A nanobody on a DNA primase: reading an interface one side chain at a time

Start with an isoleucine. It sits on a helix of an archaeal DNA primase, the kind of enzyme that makes the short primers from which DNA copying begins, and in the starting model two different loops of the nanobody rest against it. Around this greasy spot the surface changes character quickly: a leucine in one loop, another isoleucine in a second loop, then acidic residues on one side and arginines on another. A binder here has to satisfy oily and charged neighbors at once. Everything said here about structure or binding comes from computer prediction; nothing has been measured.

The target is DNA primase from Nitrosopumilales, possibly one domain of it: MEELTPQRVADILKDATKDIKQQTTEPKKVSEVDKQLADATSKVYNDLNETLEAVGLDSNNEQLFKVPISELVDKLSTQTGIKYLILDGIITQRLLDGANQSGIEYIVGHRIANVSNSDGVILKTFTELGIT

The starting binder is a nanobody, a single antibody domain that reaches its target mainly through three loops, CDR1, CDR2 and CDR3: QVQLVESGGGLVQAGGSLRLSCAASGSISSIYSTGWYRQAPGKERELVAAIRSGGPSTYYADSVKGRFTISRDNAKNTVYLQMNSLKPEDTAVYYCAALTEYGLYDYWGQGTQVTVSS

Co-folded model of the target and the binder:
Amino acid sequence: MEELTPQRVADILKDATKDIKQQTTEPKKVSEVDKQLADATSKVYNDLNETLEAVGLDSNNEQLFKVPISELVDKLSTQTGIKYLILDGIITQRLLDGANQSGIEYIVGHRIANVSNSDGVILKTFTELGIT
Amino acid sequence: QVQLVESGGGLVQAGGSLRLSCAASGSISSIYSTGWYRQAPGKERELVAAIRSGGPSTYYADSVKGRFTISRDNAKNTVYLQMNSLKPEDTAVYYCAALTEYGLYDYWGQGTQVTVSS
């Protein structure tokens, strides 16, 4: 303990700062995402559930469209500004491929079926969000 | 892998009723929902009604709400469209289509003609 130089102290502080940054990133981001998604989903769920329809919301949680789920992939080919996609249906790889091209960040549905690559899109079920 | 056969079309006077049937066979466990589309001459095909295979969820186009009812008989693997208070504007070829878990309306029937006379 005889060789505590200013340089040595700076090195110790760098290592401590590195550990703190690592620890604080994951839990806040996941909790904030789930809260945002639950808020947006709860706004439309009662009017959407059991309708076989999908709703697209913008970054202000305003409805951009409401279409039958059978027309959803075609709708995504022409719609811009979608942040949230909420559907009374199943989240499939074909839907995700269309969503990636549209820049959608979040998709909520009843179930996720055989998705191999979400490509940065956050997928949740109504059950995972506590919405039933 | 899924075959759909429509029946029940025909000629009916305005105000009358018809019931369409869509019988499914093959890999029917993959069907998420079954829908009825219609196409009149010179018009685009439009979704009229749809029903989920495993639950109560239904969809109706605004033009048919209150007049048409979609239902299913799981024992017969058949979806029905009960069409009441028919109008000449309902004249079209009606198609059954199945939406599967891995695609969107991958299977179509051959269609059945509905003609509503004034």
């Amino acid at each position: 303990m005889e060789e505590l130089t200013p340089q040595r102290v700076a090195d110790i502080l760098k290592d401590a700062t590195k550990d703190i940054k690592q620890q604080t990133t994951e839990p806040k981001k996941v909790s904030e995402v789930d809260k945002q998604l639950a808020d947006a989903t709860s706004k439309v769920y009662n009017d959407l559930n059991e309708t076989l329809e999908a709703v697209g919301l913008d970054s202000n949680n305003e409805q951009l469209f409401k279409v039958p789920i059978s027309e959803l992939v075609d709708k995504l080919s022409t719609q811009t500004g979608i942040k949230y996609l909420i559907l009374d249906g199943i989240i499939t790889q074909r839907l995700l491929d269309g969503a990636n091209q549209s820049g959608i960040e979040y998709i909520v549905g009843h179930r996720i079926a055989n998705v191999s690559n979400s490509d940065g899109v956050i997928l949740k079920t109504f059950t995972e969000l506590g919405i039933t | 892998q899924v075959q759909l056969v429509e029946s029940g079309g025909g000629l009916v006077q305005a105000g009358g009723s018809l019931r369409l049937s869509c019988a499914a066979s093959g890999s029917i466990s993959s069907i998420y929902s079954t829908g009825w589309y219609r196409q009149a001459p010179g018009k685009e095909r439009e979704l009229v009604a749809a029903i989920r295979s495993g639950g109560p969820s239904t969809y109706y186009a605004d033009s048919v709400k209150g007049r048409f009812t979609i239902s299913r008989d799981n024992a017969k693997n058949t979806v029905y469209l009960q069409m009441n208070s028919l109008k000449p504007e309902d004249t079209a070829v009606y198609y059954c289509a199945a939406l599967t878990e891995y695609g969107l309306y991958d299977y179509w029937g051959q269609g059945t003609q509905v003609t509503v006379s004034s």

Numbering runs sequentially along each chain. The isoleucine is target I69. In the starting model, binder Y32 in CDR1 covers target I69, G89 and I90, and binder L99 in CDR3 also rests on I69. CDR2 lies along target E50, L52, E53 and P68, with the backbone of binder T58 hydrogen-bonded to the backbone of E50. Binder E101 in CDR3 forms a salt bridge with target R111. Each mutant below carries one new mutation and is compared with the running best, which at first is this starting design.

The first mutation is L104→Q, in CDR3. In the L104→Q mutant, the predicted interaction with the target is strengthened. The old leucine lies against target V73 and R94; the new glutamine makes only light contact with R94. Contact alone therefore does not explain the gain. One possible reason is that a polar side chain is more at ease than an oily one beside a charged arginine. The mutation is kept, and the running best now has Q104.

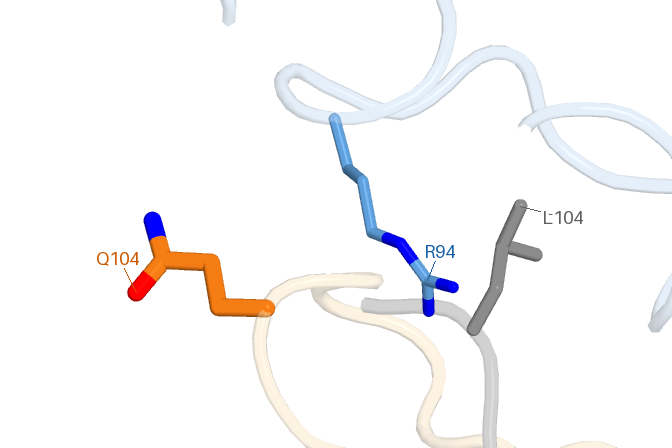
L104→Q near target R94, with the old side chain gray, the new one orange and the target blue; the old binder is laid onto the new pose. In every panel, a dashed line is a polar contact in that particular model; the text counts only contacts that most of the models share.

Next comes R52→H, in CDR2. On this prediction, R52→H would make binding weaker. The arginine rests against target L52, while the histidine only grazes it. Histidine is shorter and carries much less positive charge at neutral pH, so it probably gives up both reach and charge in a neighborhood that includes acidic target residues. The running best keeps R52.

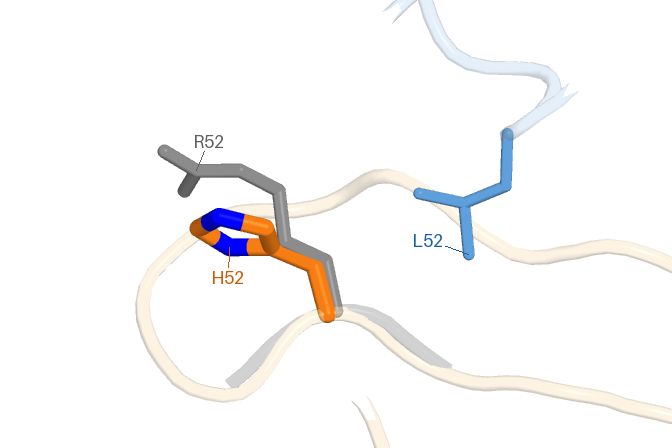
R52→H in close-up, with target L52.

A50→P changes a small residue in CDR2. For predicted binding to the target, A50→P is very harmful. The alanine touches target L52 only lightly, but with proline the model no longer settles on a placement that can be trusted, so there are no new contacts to read. Proline is bulkier and stiffens the backbone, and either property could upset a closely fitted loop. A50 stays.

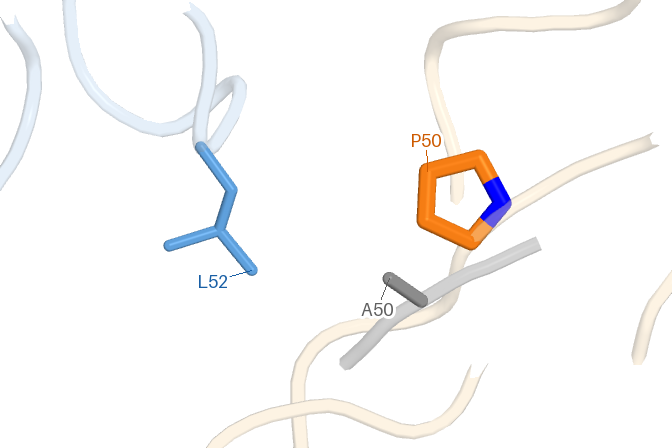
A50→P in close-up, with target L52.

Y105→L is in CDR3, beside the position changed first. The Y105→L mutant is likely to bind the target more avidly than the running best. In the running best the tyrosine has no steady contact with the target; the leucine settles against target S70. The likely benefit is that a smaller, oily side chain finds a place at the surface that the large ring was not using. The mutation is carried forward, so the running best has Q104 and L105.

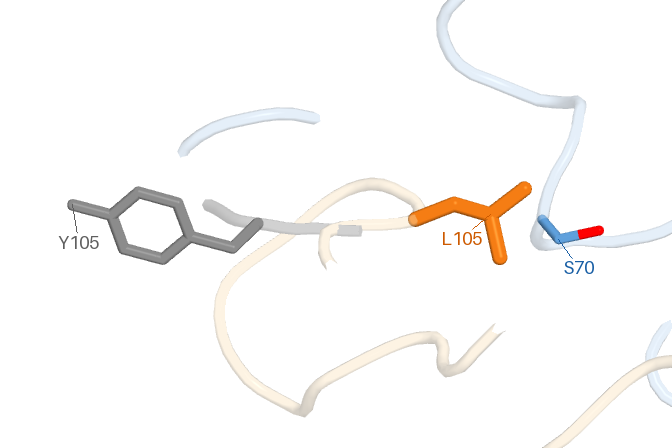
Y105→L near target S70, with the old binder laid onto the new pose.

Y32→L takes us to CDR1 and the isoleucine we started with. Bottom line on Y32→L: much poorer predicted binding. The tyrosine covers target I69, G89 and I90; with leucine, no dependable pose emerges. Leucine is also oily, so greasiness alone does not seem to be enough. The inference is that the broad aromatic ring matters here. Y32 is retained.

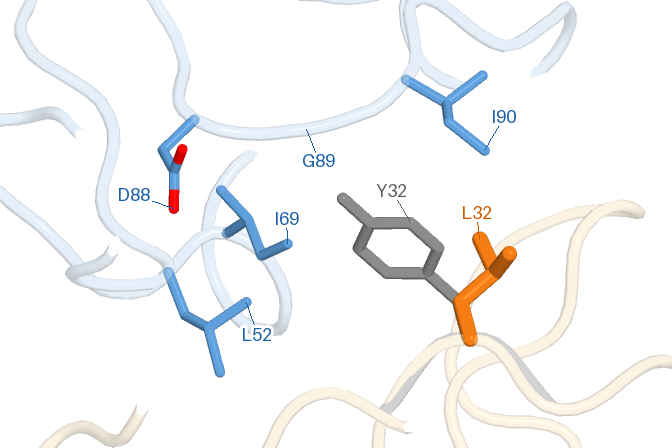
Y32→L with target L52, I69, D88, G89 and I90, the mutant laid onto the earlier design's pose.

S33→N alters the neighboring CDR1 residue. In the S33→N mutant, the predicted interaction with the target is badly weakened. The serine makes only slight contact with target L52, yet the asparagine version has no reliable predicted placement. Both side chains are polar, so the plainest suspect is size: asparagine is larger and may not fit. The running best is unchanged.

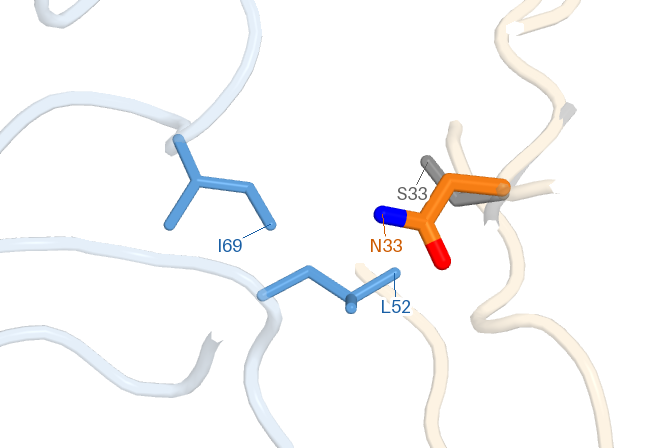
S33→N with target L52 and I69, the mutant laid onto the earlier design's pose.

L99→R puts a positive charge in CDR3 where a leucine rests on target I69 and S70. On this prediction, L99→R would make binding far weaker. The model loses confidence in how the mutant sits. A long, charged side chain is a poor partner for an isoleucine, since it would have to give up water for an oily surface. L99 remains.

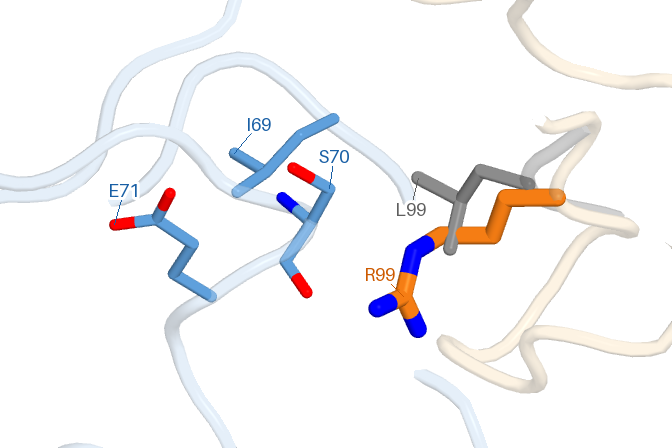
L99→R with target I69, S70 and E71, the mutant laid onto the earlier design's pose.

Y102→Q is a change from aromatic to polar in the same loop. For predicted binding to the target, Y102→Q is beneficial. The contacts hardly register the difference: both the tyrosine and the glutamine touch target T92 and R94 only lightly. They do not explain the gain, and it is better to say so than to invent a bond. The mutation is kept, giving a running best with Q102, Q104 and L105.

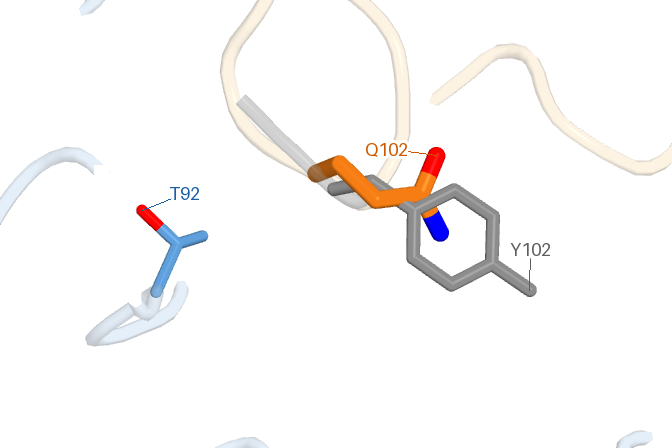
Y102→Q in close-up, with target T92.

L99→Q returns to the leucine on the isoleucine, this time with a polar but uncharged side chain. The L99→Q mutant is likely to bind the target far less avidly than the running best. The leucine's contact with target I69 and S70 shrinks to a light touch on I69, and binder Y32 loses its own contact with I69. Together with L99→R, this suggests that the position needs an oily side chain, and that removing the charge is not enough to rescue a polar one. L99 stays again.

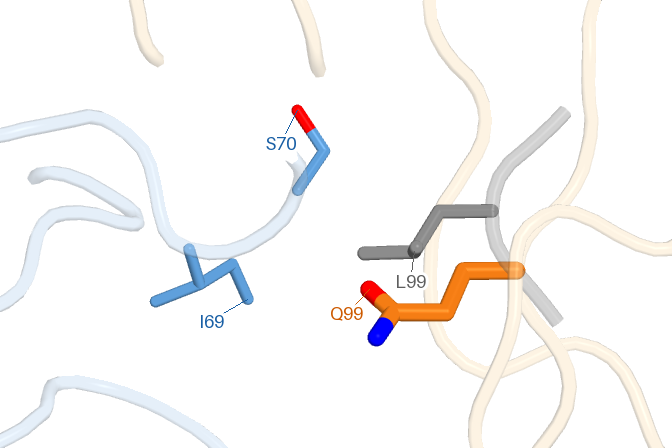
L99→Q in close-up, with target I69 and S70.

R52→E reverses the charge at a CDR2 position already seen. Bottom line on R52→E: much poorer predicted binding. In this running best the arginine only brushes target L52, so little direct contact was at stake, but the glutamate mutant has no trustworthy pose. Target E50, E53 and D88 are all acidic and belong to the same site, so repulsion between negative charges is a reasonable inference. It also fits the milder loss with histidine, which weakens the positive charge without reversing it. R52 is kept.

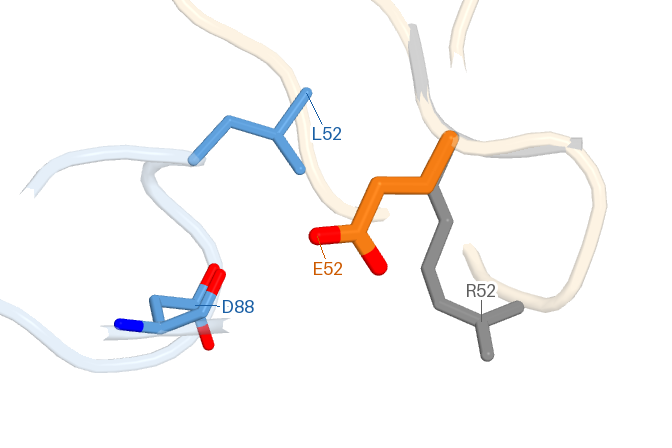
R52→E with target L52 and D88, the mutant laid onto the earlier design's pose.

G103→A adds a single methyl group in CDR3. In the G103→A mutant, the predicted interaction with the target is weakened. The hydrogen bond from the backbone of residue 103 to target R94 survives, as a backbone bond can when only the side chain changes. What disappears is elsewhere: a hydrogen bond between binder S57, in CDR2, and target D88. That loss may contribute, though the model does not show how the methyl group causes it. G103 stays.

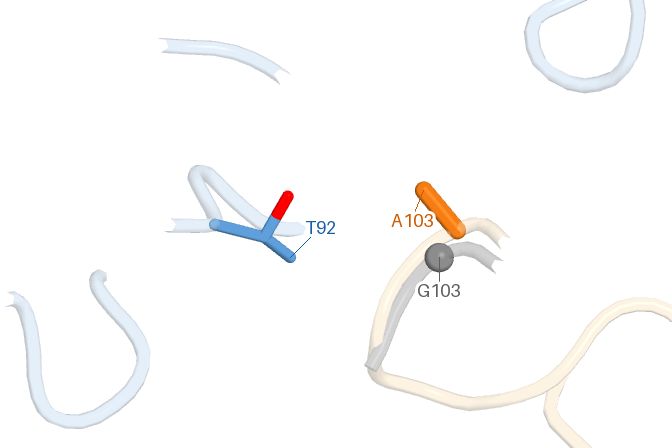
G103→A with target T92, the old binder laid onto the new pose.

T58→S trims a methyl group in CDR2. On this prediction, T58→S would make binding no different. The backbone of residue 58 pairs with the backbone of target E50 before and after. Since the contact does not run through the side chain, a small change there plausibly costs nothing. With no gain to bank, the running best keeps T58.

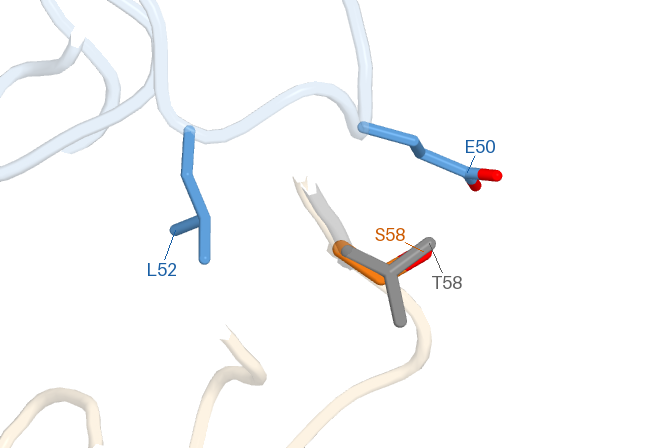
T58→S in close-up, with target E50 and L52.

Q104→Y replaces the glutamine introduced by the first mutation. For predicted binding to the target, Q104→Y is beneficial. Both side chains lie against target R94, so the list of contacts does not separate them. Tyrosine does offer an aromatic ring, which can sit favorably against a positive charge, and it keeps a polar hydroxyl; that is a likely reason, not a demonstrated one. The mutation is carried forward, and the running best has Q102, Y104 and L105.

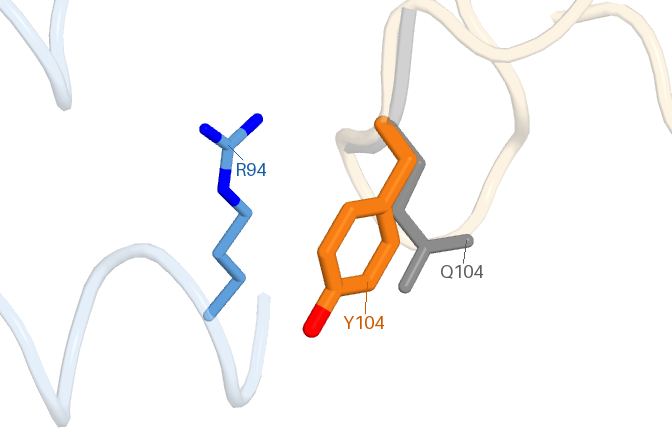
Q104→Y in close-up, with target R94.

A50→T tests the small CDR2 position with a different side chain. The A50→T mutant is likely to bind the target far less avidly than the running best. Once more, alanine's light contact with target L52 gives way to a model with no dependable placement. Threonine lacks proline's rigid ring but is still larger than alanine, so limited space is the simplest inference that covers both mutants. A50 stays.

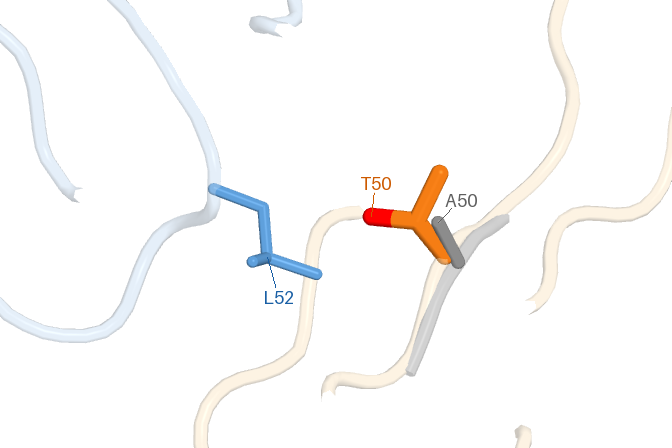
A50→T with target L52, the mutant laid onto the earlier design's pose.

T58→L puts a larger, oily side chain where serine was tried. Bottom line on T58→L: predicted binding unaffected. The backbone pairing with target E50 holds again. Binder S33 now rests more firmly on target L52, but that extra contact brings no predicted advantage. The position seems to work through its backbone and to tolerate quite different side chains. The running best does not change.

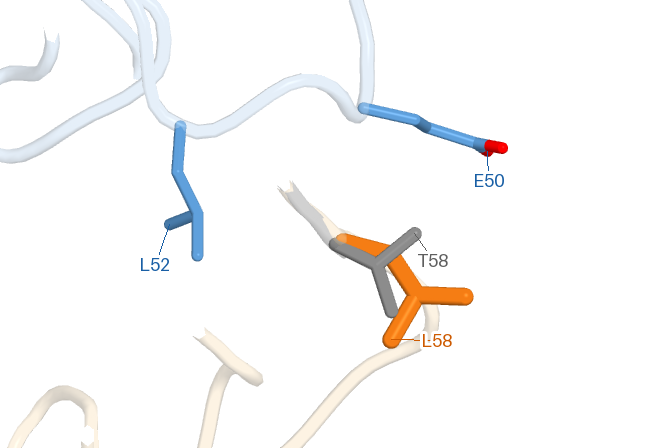
T58→L in close-up, with target E50 and L52.

Y32→G strips the CDR1 tyrosine down to no side chain at all. In the Y32→G mutant, the predicted interaction with the target is badly weakened. Nothing remains to cover target I69, G89 and I90, and the pose is no longer reliable. Leucine failed here in the same way, which supports the inference that the aromatic ring is what the position needs. Y32 stays.

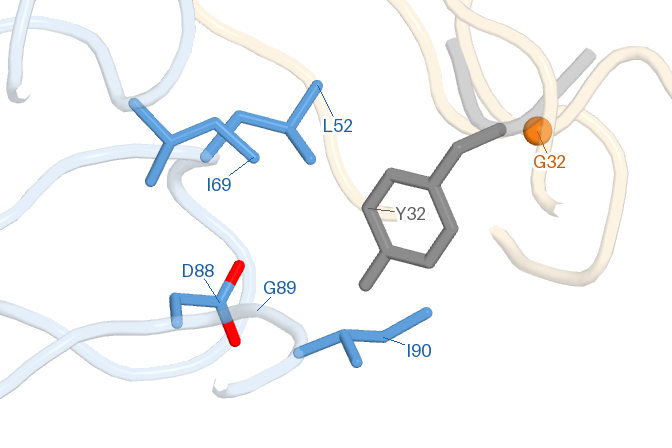
Y32→G with target L52, I69, D88, G89 and I90, the mutant laid onto the earlier design's pose.

I51→V shortens an oily CDR2 side chain slightly. On this prediction, I51→V would make binding no different. Both side chains only skim target L52. Binder R52 gains a firmer contact with L52, again without a predicted benefit. Two such similar side chains would be expected to behave alike, and the running best keeps I51.

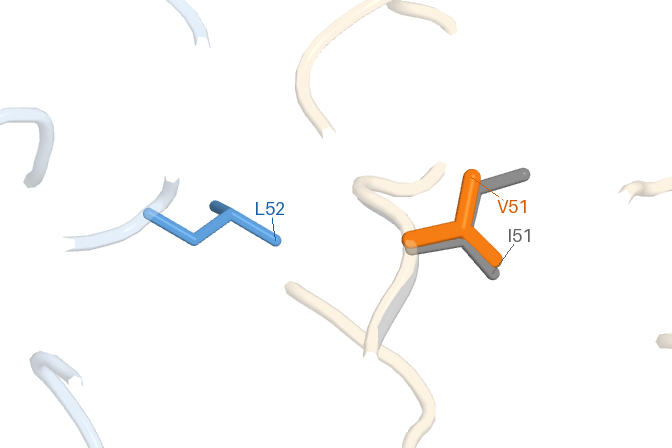
I51→V in close-up, with target L52.

That was the last mutant, so the running best is now the overall best. It differs from the start by Y102→Q, L104→Y and Y105→L, and its predicted binding is far better than the starting design's: QVQLVESGGGLVQAGGSLRLSCAASGSISSIYSTGWYRQAPGKERELVAAIRSGGPSTYYADSVKGRFTISRDNAKNTVYLQMNSLKPEDTAVYYCAALTEQGYLDYWGQGTQVTVSS

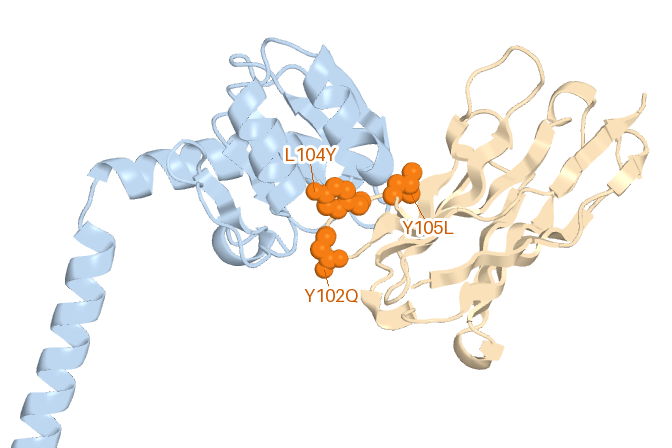
The whole final complex, target pale blue and binder pale orange, with the side chains that differ from the start as orange spheres.

What does this target want from a binder? The predictions favor an oily and aromatic grip on target I69: a tyrosine at binder position 32, reaching G89 and I90 as well, and a leucine at 99, which should not be made polar or charged. Along target L52, they favor small residues at binder positions 33 and 50, where every larger side chain tried was costly, and a positive charge at 52, where a negative one was worst. At 58 the backbone's pairing with target E50 matters more than the side chain, and at 51 valine does as well as isoleucine.

Near target R94, the predictions favor glycine at 103 and tyrosine at 104, with glutamine second and leucine last. Leucine at 105, against target S70, and glutamine at 102 are also favored, though the contacts leave the reason for 102 open. The salt bridge from binder E101 to target R111 persists in the final model, but it was never tested by mutation, so its worth is only presumed. Finally, beware of counting contacts: some mutants gained one and were predicted to bind no better, while the first mutation lost contact and was predicted to bind better.